Mutations in a minibinder against a Bowmanella TonB C-terminal domain-containing protein

Target, a TonB C-terminal domain-containing protein from Bowmanella, possibly one domain of it: MRAVLLCALMGLSACQSTTELAPEQDNGLPYLDLTAEQSLKPESPYWQISKHTYPSYPVSAAKDGLSGCVKLAFGINTQGQPEGYKVVASYPPGVFDQKAAQALSQWRWGPGANNSQRQPVFTQTQLDFMVEGAKNLAEAEENCGYQHNRRF

Starting minibinder, 92 residues: EEEEERELLERLKESIVEEARELLKKYFGSEAEILSVRAEYDDGDGVYEIEVEHDDERYNVLMRANSRGGIRYAFVYPSDDLDDAYYINRKQ

Backbone model:
Amino acid sequence: MRAVLLCALMGLSACQSTTELAPEQDNGLPYLDLTAEQSLKPESPYWQISKHTYPSYPVSAAKDGLSGCVKLAFGINTQGQPEGYKVVASYPPGVFDQKAAQALSQWRWGPGANNSQRQPVFTQTQLDFMVEGAKNLAEAEENCGYQHNRRF
Amino acid sequence: EEEEERELLERLKESIVEEARELLKKYFGSEAEILSVRAEYDDGDGVYEIEVEHDDERYNVLMRANSRGGIRYAFVYPSDDLDDAYYINRKQ
Repeated sequence: MRAVLLCALMGLSACQSTTELAPEQDNGLPYLDLTAEQSLKPESPYWQISKHTYPSYPVSAAKDGLSGCVKLAFGINTQGQPEGYKVVASYPPGVFDQKAAQALSQWRWGPGANNSQRQPVFTQTQLDFMVEGAKNLAEAEENCGYQHNRRF
Repeated sequence: EEEEERELLERLKESIVEEARELLKKYFGSEAEILSVRAEYDDGDGVYEIEVEHDDERYNVLMRANSRGGIRYAFVYPSDDLDDAYYINRKQ
């Protein structure tokens, strides 16, 4: 199974396959796999977030009053840009995946304190789609762990 | 039953519209014009869909409020039903 991210301006967008984060190089550096760890902390020695945007909601999920989350595994390349993604888990299944990926695509990182060579990494994070009073809030909290995630 | 639900929705309508106006002022950075308000009762709450205009663009505001007028959540999205709604009463 194999996927290639193509950034073609001809209207062909080959988002990286959600089934594989195969090791790749960027600018001659192989990716360091950090996906077994928690998401990068703000003081990470590798990469520190420099541009962060909240995801938008699917209009249908907003109308239905749904909360949820998406956990993405992805790469940060040598330019501090996101590279590929894989949906590791999502709740409700499939509802928020596309908006999570769209938000991730806009995030940017600067190198951390010990990363002057810009080591590319694979990492993961959870994007929350939480509204208070959601119809499914109790189930969403159980699946997404909002209070624990917010503390970080 | 239906009568009580309709009375509740109408009683809270002015309060909900004023809250929407304040949220949109923060979101857009300037005033938005309220064009219409629809409300439905759902599981003890009022669900309000408010059509607005700002800078010659039309949007919908979707607000859910409890029976005392407390806002549970609010979203704004363009009226042409693009695929993106934006949460505008995020408390943090």

The target site includes the stretch from Tyr54 to Gly65, the helical residue Lys99, and a loop from Val131 to Lys135. The binder meets it with a face of β-strands and the loop that follows them. All structures and binding effects here are predicted by computation, and none is measured. Each step mutates the current lead, initially the starting design, and is compared with it. Mutations carry forward only where a new lead is named.

Step 1. With glutamate in place of Arg64 and tryptophan in place of Asp84, computed binding goes down sharply. In the lead, binder Asp84 hydrogen-bonds to target Ser56 and forms a salt bridge with target Lys99, while binder Arg64 lies against target Lys135. The variant cannot be placed reliably. Glutamate should suit a nearby lysine, so losing the small, charged aspartate is the likelier cause.

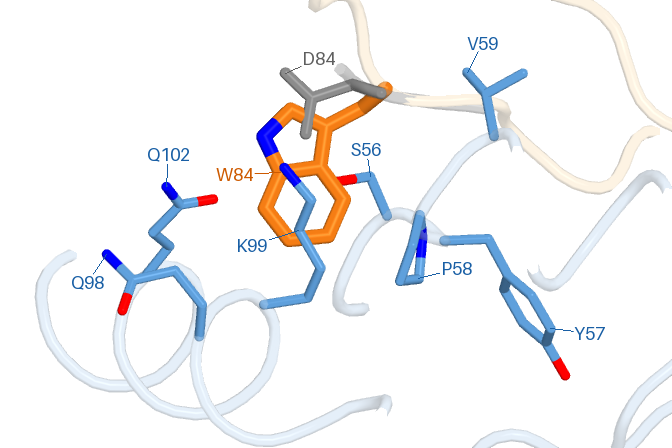
Tryptophan in place of Asp84, overlaid on the earlier pose near target Ser56 and Lys99, with the old side chain gray, the new one orange and target residues blue. Dashes in these pictures mark polar contacts in a single prediction; the text counts only contacts that most of the models share.

Step 2. Glutamate in place of Leu62 and leucine in place of Phe75 are strongly disfavored by the calculation. Binder Leu62 originally rests on target Ala62 and Lys63, and binder Phe75 on target Tyr57, Ala62 and Val131. No dependable pose emerges, but adding a charge and removing a ring could each spoil this largely nonpolar patch.

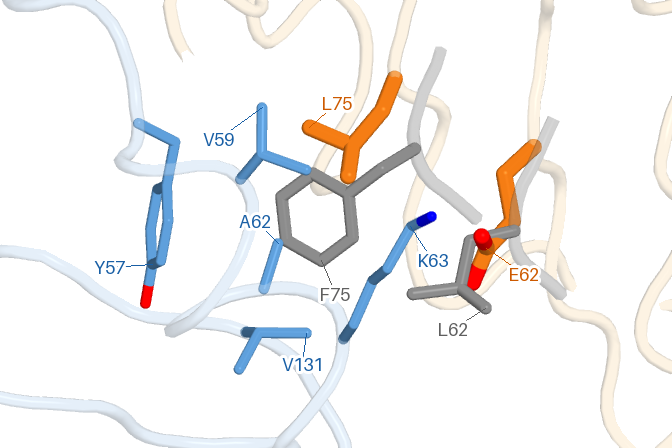
Glutamate in place of Leu62 and leucine in place of Phe75, with target Tyr57, Ala62, Lys63 and Val131.

Step 3. A variant with arginine in place of Glu49, serine in place of Asp83 and phenylalanine in place of Arg90 is predicted to bind much worse. Binder Arg49 brings positive charge near target Lys63, the serine gives up the aspartate's bonds to target Lys99, and the phenylalanine fails to keep contact with target Tyr54. Any of these may contribute.

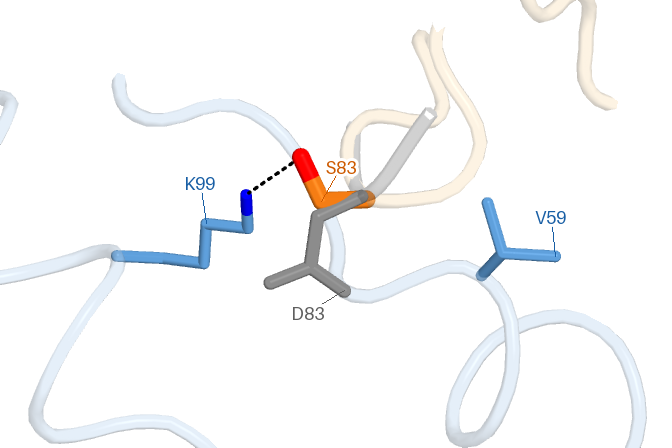
Serine in place of Asp83, with target Val59 and Lys99.

Step 4. With aspartate in place of Glu49 and isoleucine in place of Ala85, the modelled interaction gets weaker. Binder Asp49 gains a salt bridge with target Lys63, but the backbone hydrogen bond between position 85 and target Tyr57 disappears. Neighboring hydrogen bonds to target Ser56 and Lys99 also go, suggesting that the branched side chain keeps the loop from seating closely.

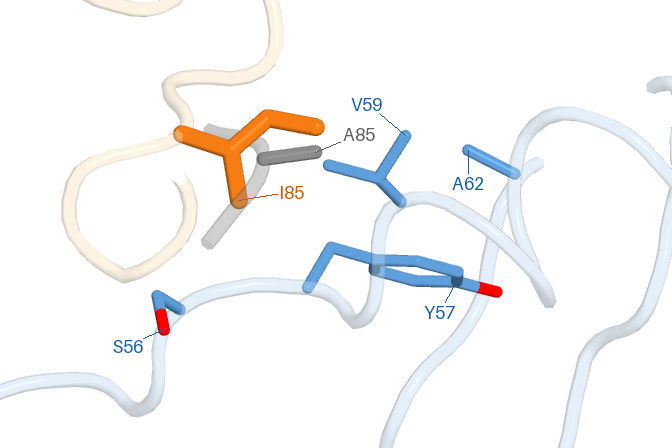
Isoleucine in place of Ala85, with target Ser56, Tyr57 and Val59.

Step 5. Tryptophan in place of Asp83 and glutamate in place of Gln92 leave computed binding about unchanged. Binder Trp83 keeps the backbone hydrogen bond to target Lys99 without the salt bridge, and position 92 has no lasting contact in either form. That salt bridge therefore appears dispensable.

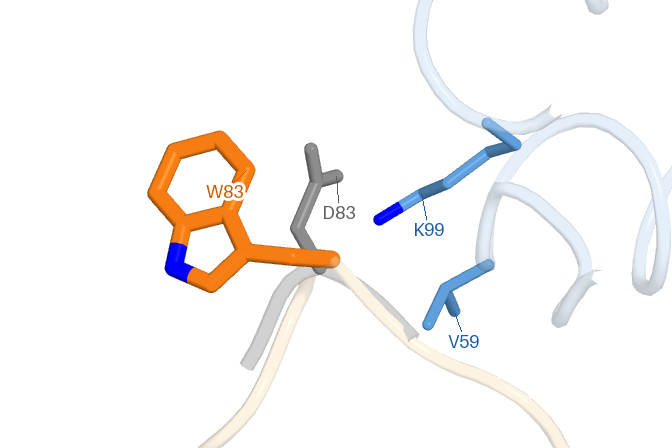
Tryptophan in place of Asp83, with target Val59 and Lys99.

Step 6. The design with glutamine in place of Asp84 and lysine in place of Arg90 is inferior by the score. Binder Gln84 only grazes target Ser56, losing that hydrogen bond and the salt bridge with target Lys99. Binder Lys90 stays positive but leaves target Tyr54. New bonds elsewhere, to target Ala62 and Lys63, apparently do not compensate.

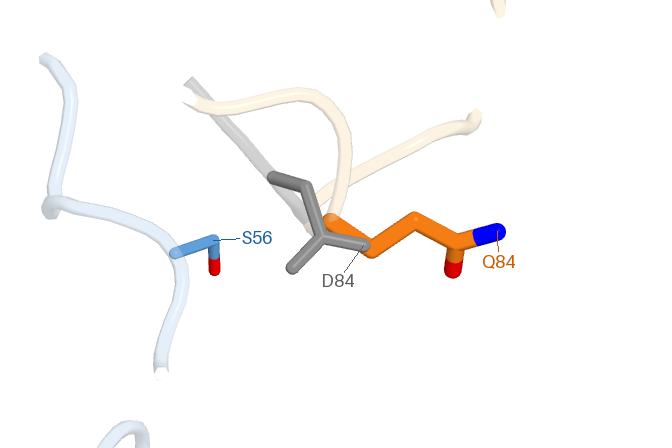
Glutamine in place of Asp84 beside target Ser56, with the old binder overlaid on the new pose.

Step 7. With glutamine in place of Glu49, alanine in place of Tyr73 and asparagine in place of Tyr86, computed binding goes down. Binder Ala73 still reaches target Val131 but not Gly65, and binder Asn86 scarcely meets target Ser56. Position 49 has little contact to lose, so reduced packing from the two missing rings is a plausible cause.

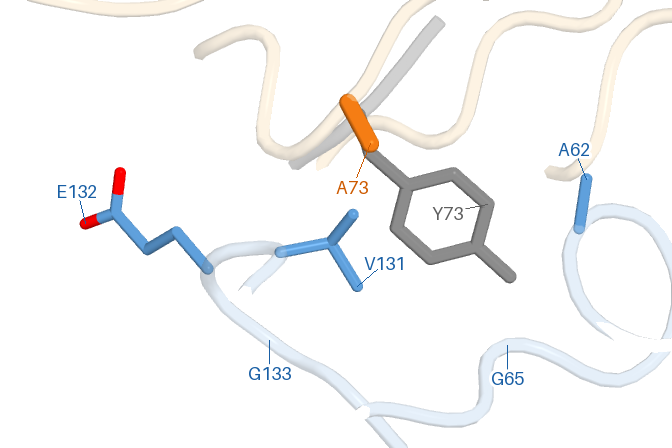
Alanine in place of Tyr73, with target Gly65 and Val131.

Step 8. Lysine in place of Arg64, glutamine in place of Leu82 and glutamate in place of Asp83 are favored by the calculation. Binder Lys64 hydrogen-bonds to the backbone of target Gly133, and the close approach to the like-charged target Lys135 is gone. Binder Gln82 settles against target Val59, which leucine only brushes, and hydrogen-bonds to target Lys63. Binder Glu83 trades the bonds to target Lys99 for a backbone pairing with target Val59. Less repulsion and new hydrogen bonds may both help. This variant becomes the current lead.

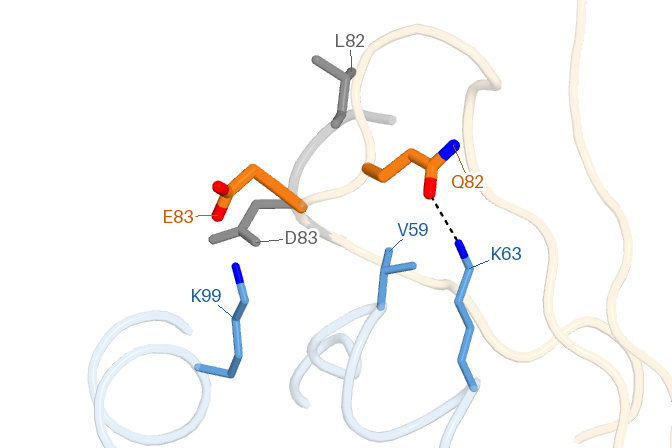
Glutamine in place of Leu82 and glutamate in place of Asp83, with target Val59, Lys63 and Lys99.

Step 9. With histidine in place of Ile71 and tyrosine in place of Glu83, the design is predicted to bind worse. Position 71 stays off the target, while binder Tyr83 makes a backbone hydrogen bond to target Lys99 instead of Val59. Binder Gln82 also loses its packing against Val59, and binder Arg72 its salt bridge with target Glu132, so the cost may come through the neighbors.

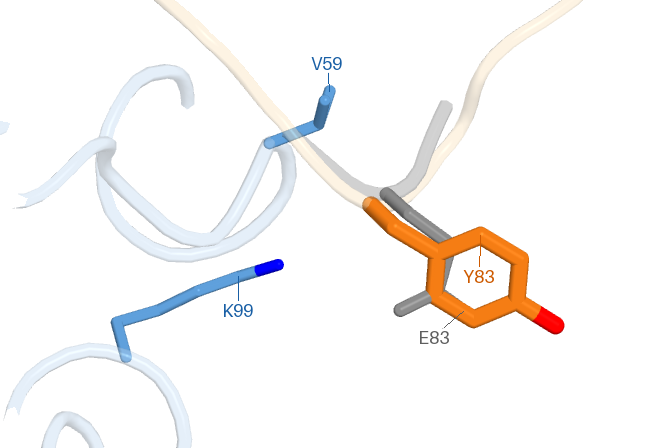
Tyrosine in place of Glu83, with target Val59 and Lys99.

Step 10. Glutamate in place of Ile71 and glycine in place of Ala85 make the modelled interaction much weaker. The pose shifts: position 85 leaves target Tyr57 and Val59, and contacts along target Val131 to Gly133 are lost. Glycine removes a packing methyl group and may loosen the loop, although an indirect effect of binder Glu71, which makes no stable contact, remains possible.

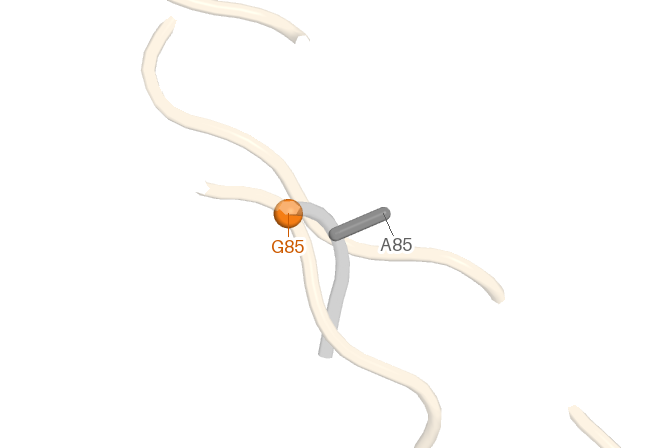
Glycine in place of Ala85, with the old binder overlaid on the new pose and no target residue near enough to draw.

Step 11. With arginine in place of Tyr73, valine in place of Phe75 and valine in place of Gln82, computed binding goes down steeply. The variant has no reliable pose, so only the old contacts offer clues. Both rings covering target Val131 are removed, and valine cannot reproduce the glutamine's hydrogen bond to target Lys63.

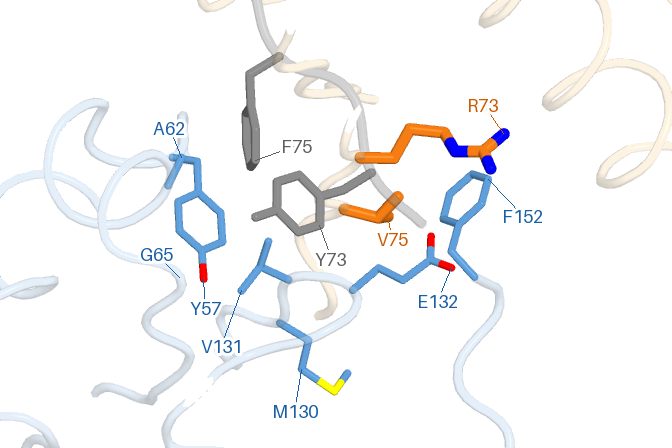
Arginine in place of Tyr73 and valine in place of Phe75, with target Tyr57, Ala62 and Val131.

Step 12. Phenylalanine in place of Leu62, phenylalanine in place of Tyr73 and leucine in place of Arg90 give a design far inferior by the score. Binder Phe62 misses target Ala62, binder Leu90 misses target Tyr54, and binder Arg72 parts from target Glu132. Binder Phe73 still covers target Val131, which makes the other two mutations the likelier causes.

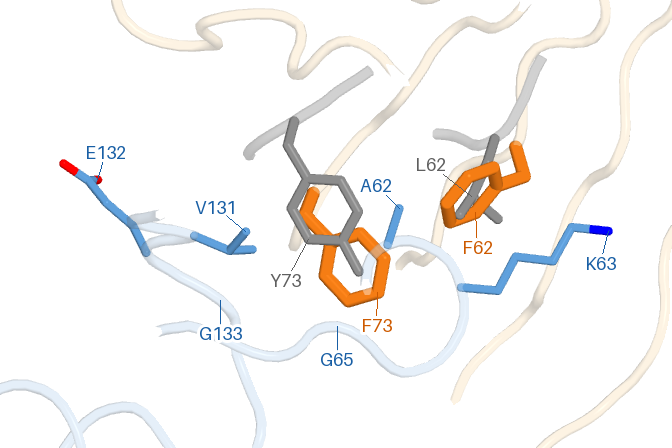
Phenylalanine in place of both Leu62 and Tyr73, with target Ala62, Lys63, Gly65 and Val131.

Step 13. With tyrosine in place of Arg72 and glutamate in place of Gln82, the design is predicted to bind about equally well. Binder Tyr72 lies against target Glu132 and Gly133 but forfeits a salt bridge. Binder Glu82 gains one with target Lys63 and stays against target Val59. The effects may cancel, or both may be small.

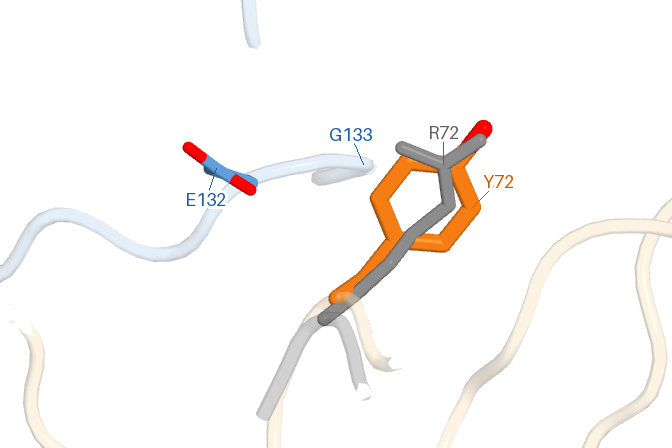
Tyrosine in place of Arg72, with target Glu132 and Gly133.

Step 14. Glutamate in place of Asp42, alanine in place of Tyr77 and arginine in place of Tyr86 are heavily disfavored by the calculation. Binder Glu42 forms a salt bridge with target Lys135, and binder Arg86 retains contact with target Ser56. However, the alanine loses nearly all of the ring's packing against target Val59 and Lys63, and binder Gln82 loses its hold on both. Uncovering this helical patch probably outweighs the new charge pair.

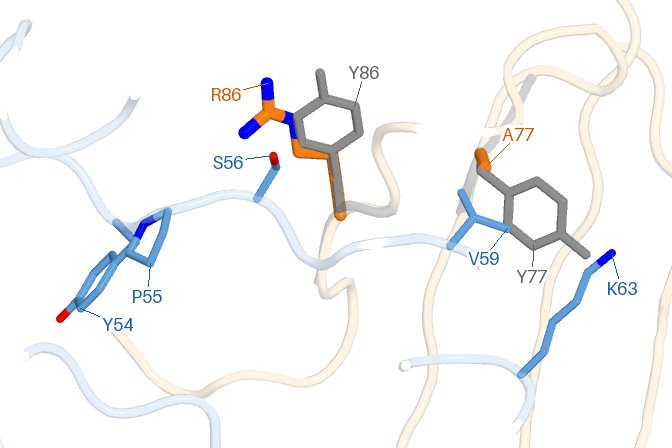
Alanine in place of Tyr77 and arginine in place of Tyr86, with target Ser56, Val59 and Lys63.

Step 15. With glutamate in place of Arg38 and isoleucine in place of Tyr87, the modelled interaction gets stronger. Binder Ile87 stays against target Tyr57 but lacks the tyrosine's hydrogen bond to the backbone of target Met130. Binder Ala85 stops packing against that same Tyr57, and position 38 has no lasting contact before or after. The contacts do not explain the gain. Both mutations enter the current lead.

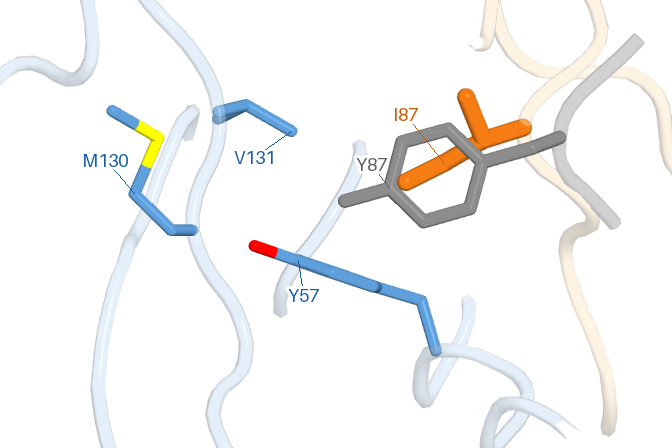
Isoleucine in place of Tyr87, with target Tyr57, Met130 and Val131.

The best design combines steps 8 and 15, carrying Glu38, Lys64, Gln82, Glu83 and Ile87. It is predicted to bind far better than the start, with a confidently modelled interface.

Final sequence: EEEEERELLERLKESIVEEARELLKKYFGSEAEILSVEAEYDDGDGVYEIEVEHDDERYNVLMKANSRGGIRYAFVYPSDDQEDAYIINRKQ

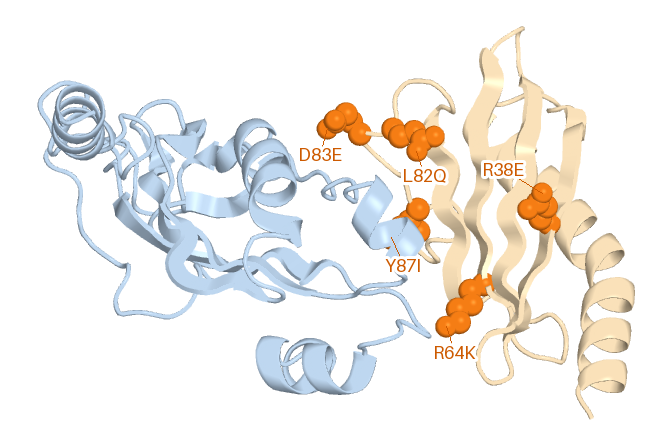
The final complex, with the target pale blue, the binder pale orange and side chains that differ from the start as orange spheres.

Because mutations are always tested together, preferences at single positions are inferences. The predictions favor a nonpolar, aromatic strand face, with binder Leu62, Tyr73, Phe75 and Tyr77 covering target Tyr57, Val59, Ala62, Lys63 and Val131. They also favor a closely seated loop: binder Glu83 and the small Ala85 pair with the backbones of target Val59 and Tyr57, and the acidic binder Asp84 engages target Ser56 and Lys99. Binder Ile87 and Arg90 add packing against target Tyr57 and Tyr54, while the polar binder Lys64 and Gln82 hydrogen-bond to target Gly133 and Lys63. The calculations disfavor variants that shrink the strand aromatics, make Ala85 larger or smaller, or replace Leu62, Asp84 or Arg90, and an added salt bridge does not appear to repay lost packing or backbone hydrogen bonds.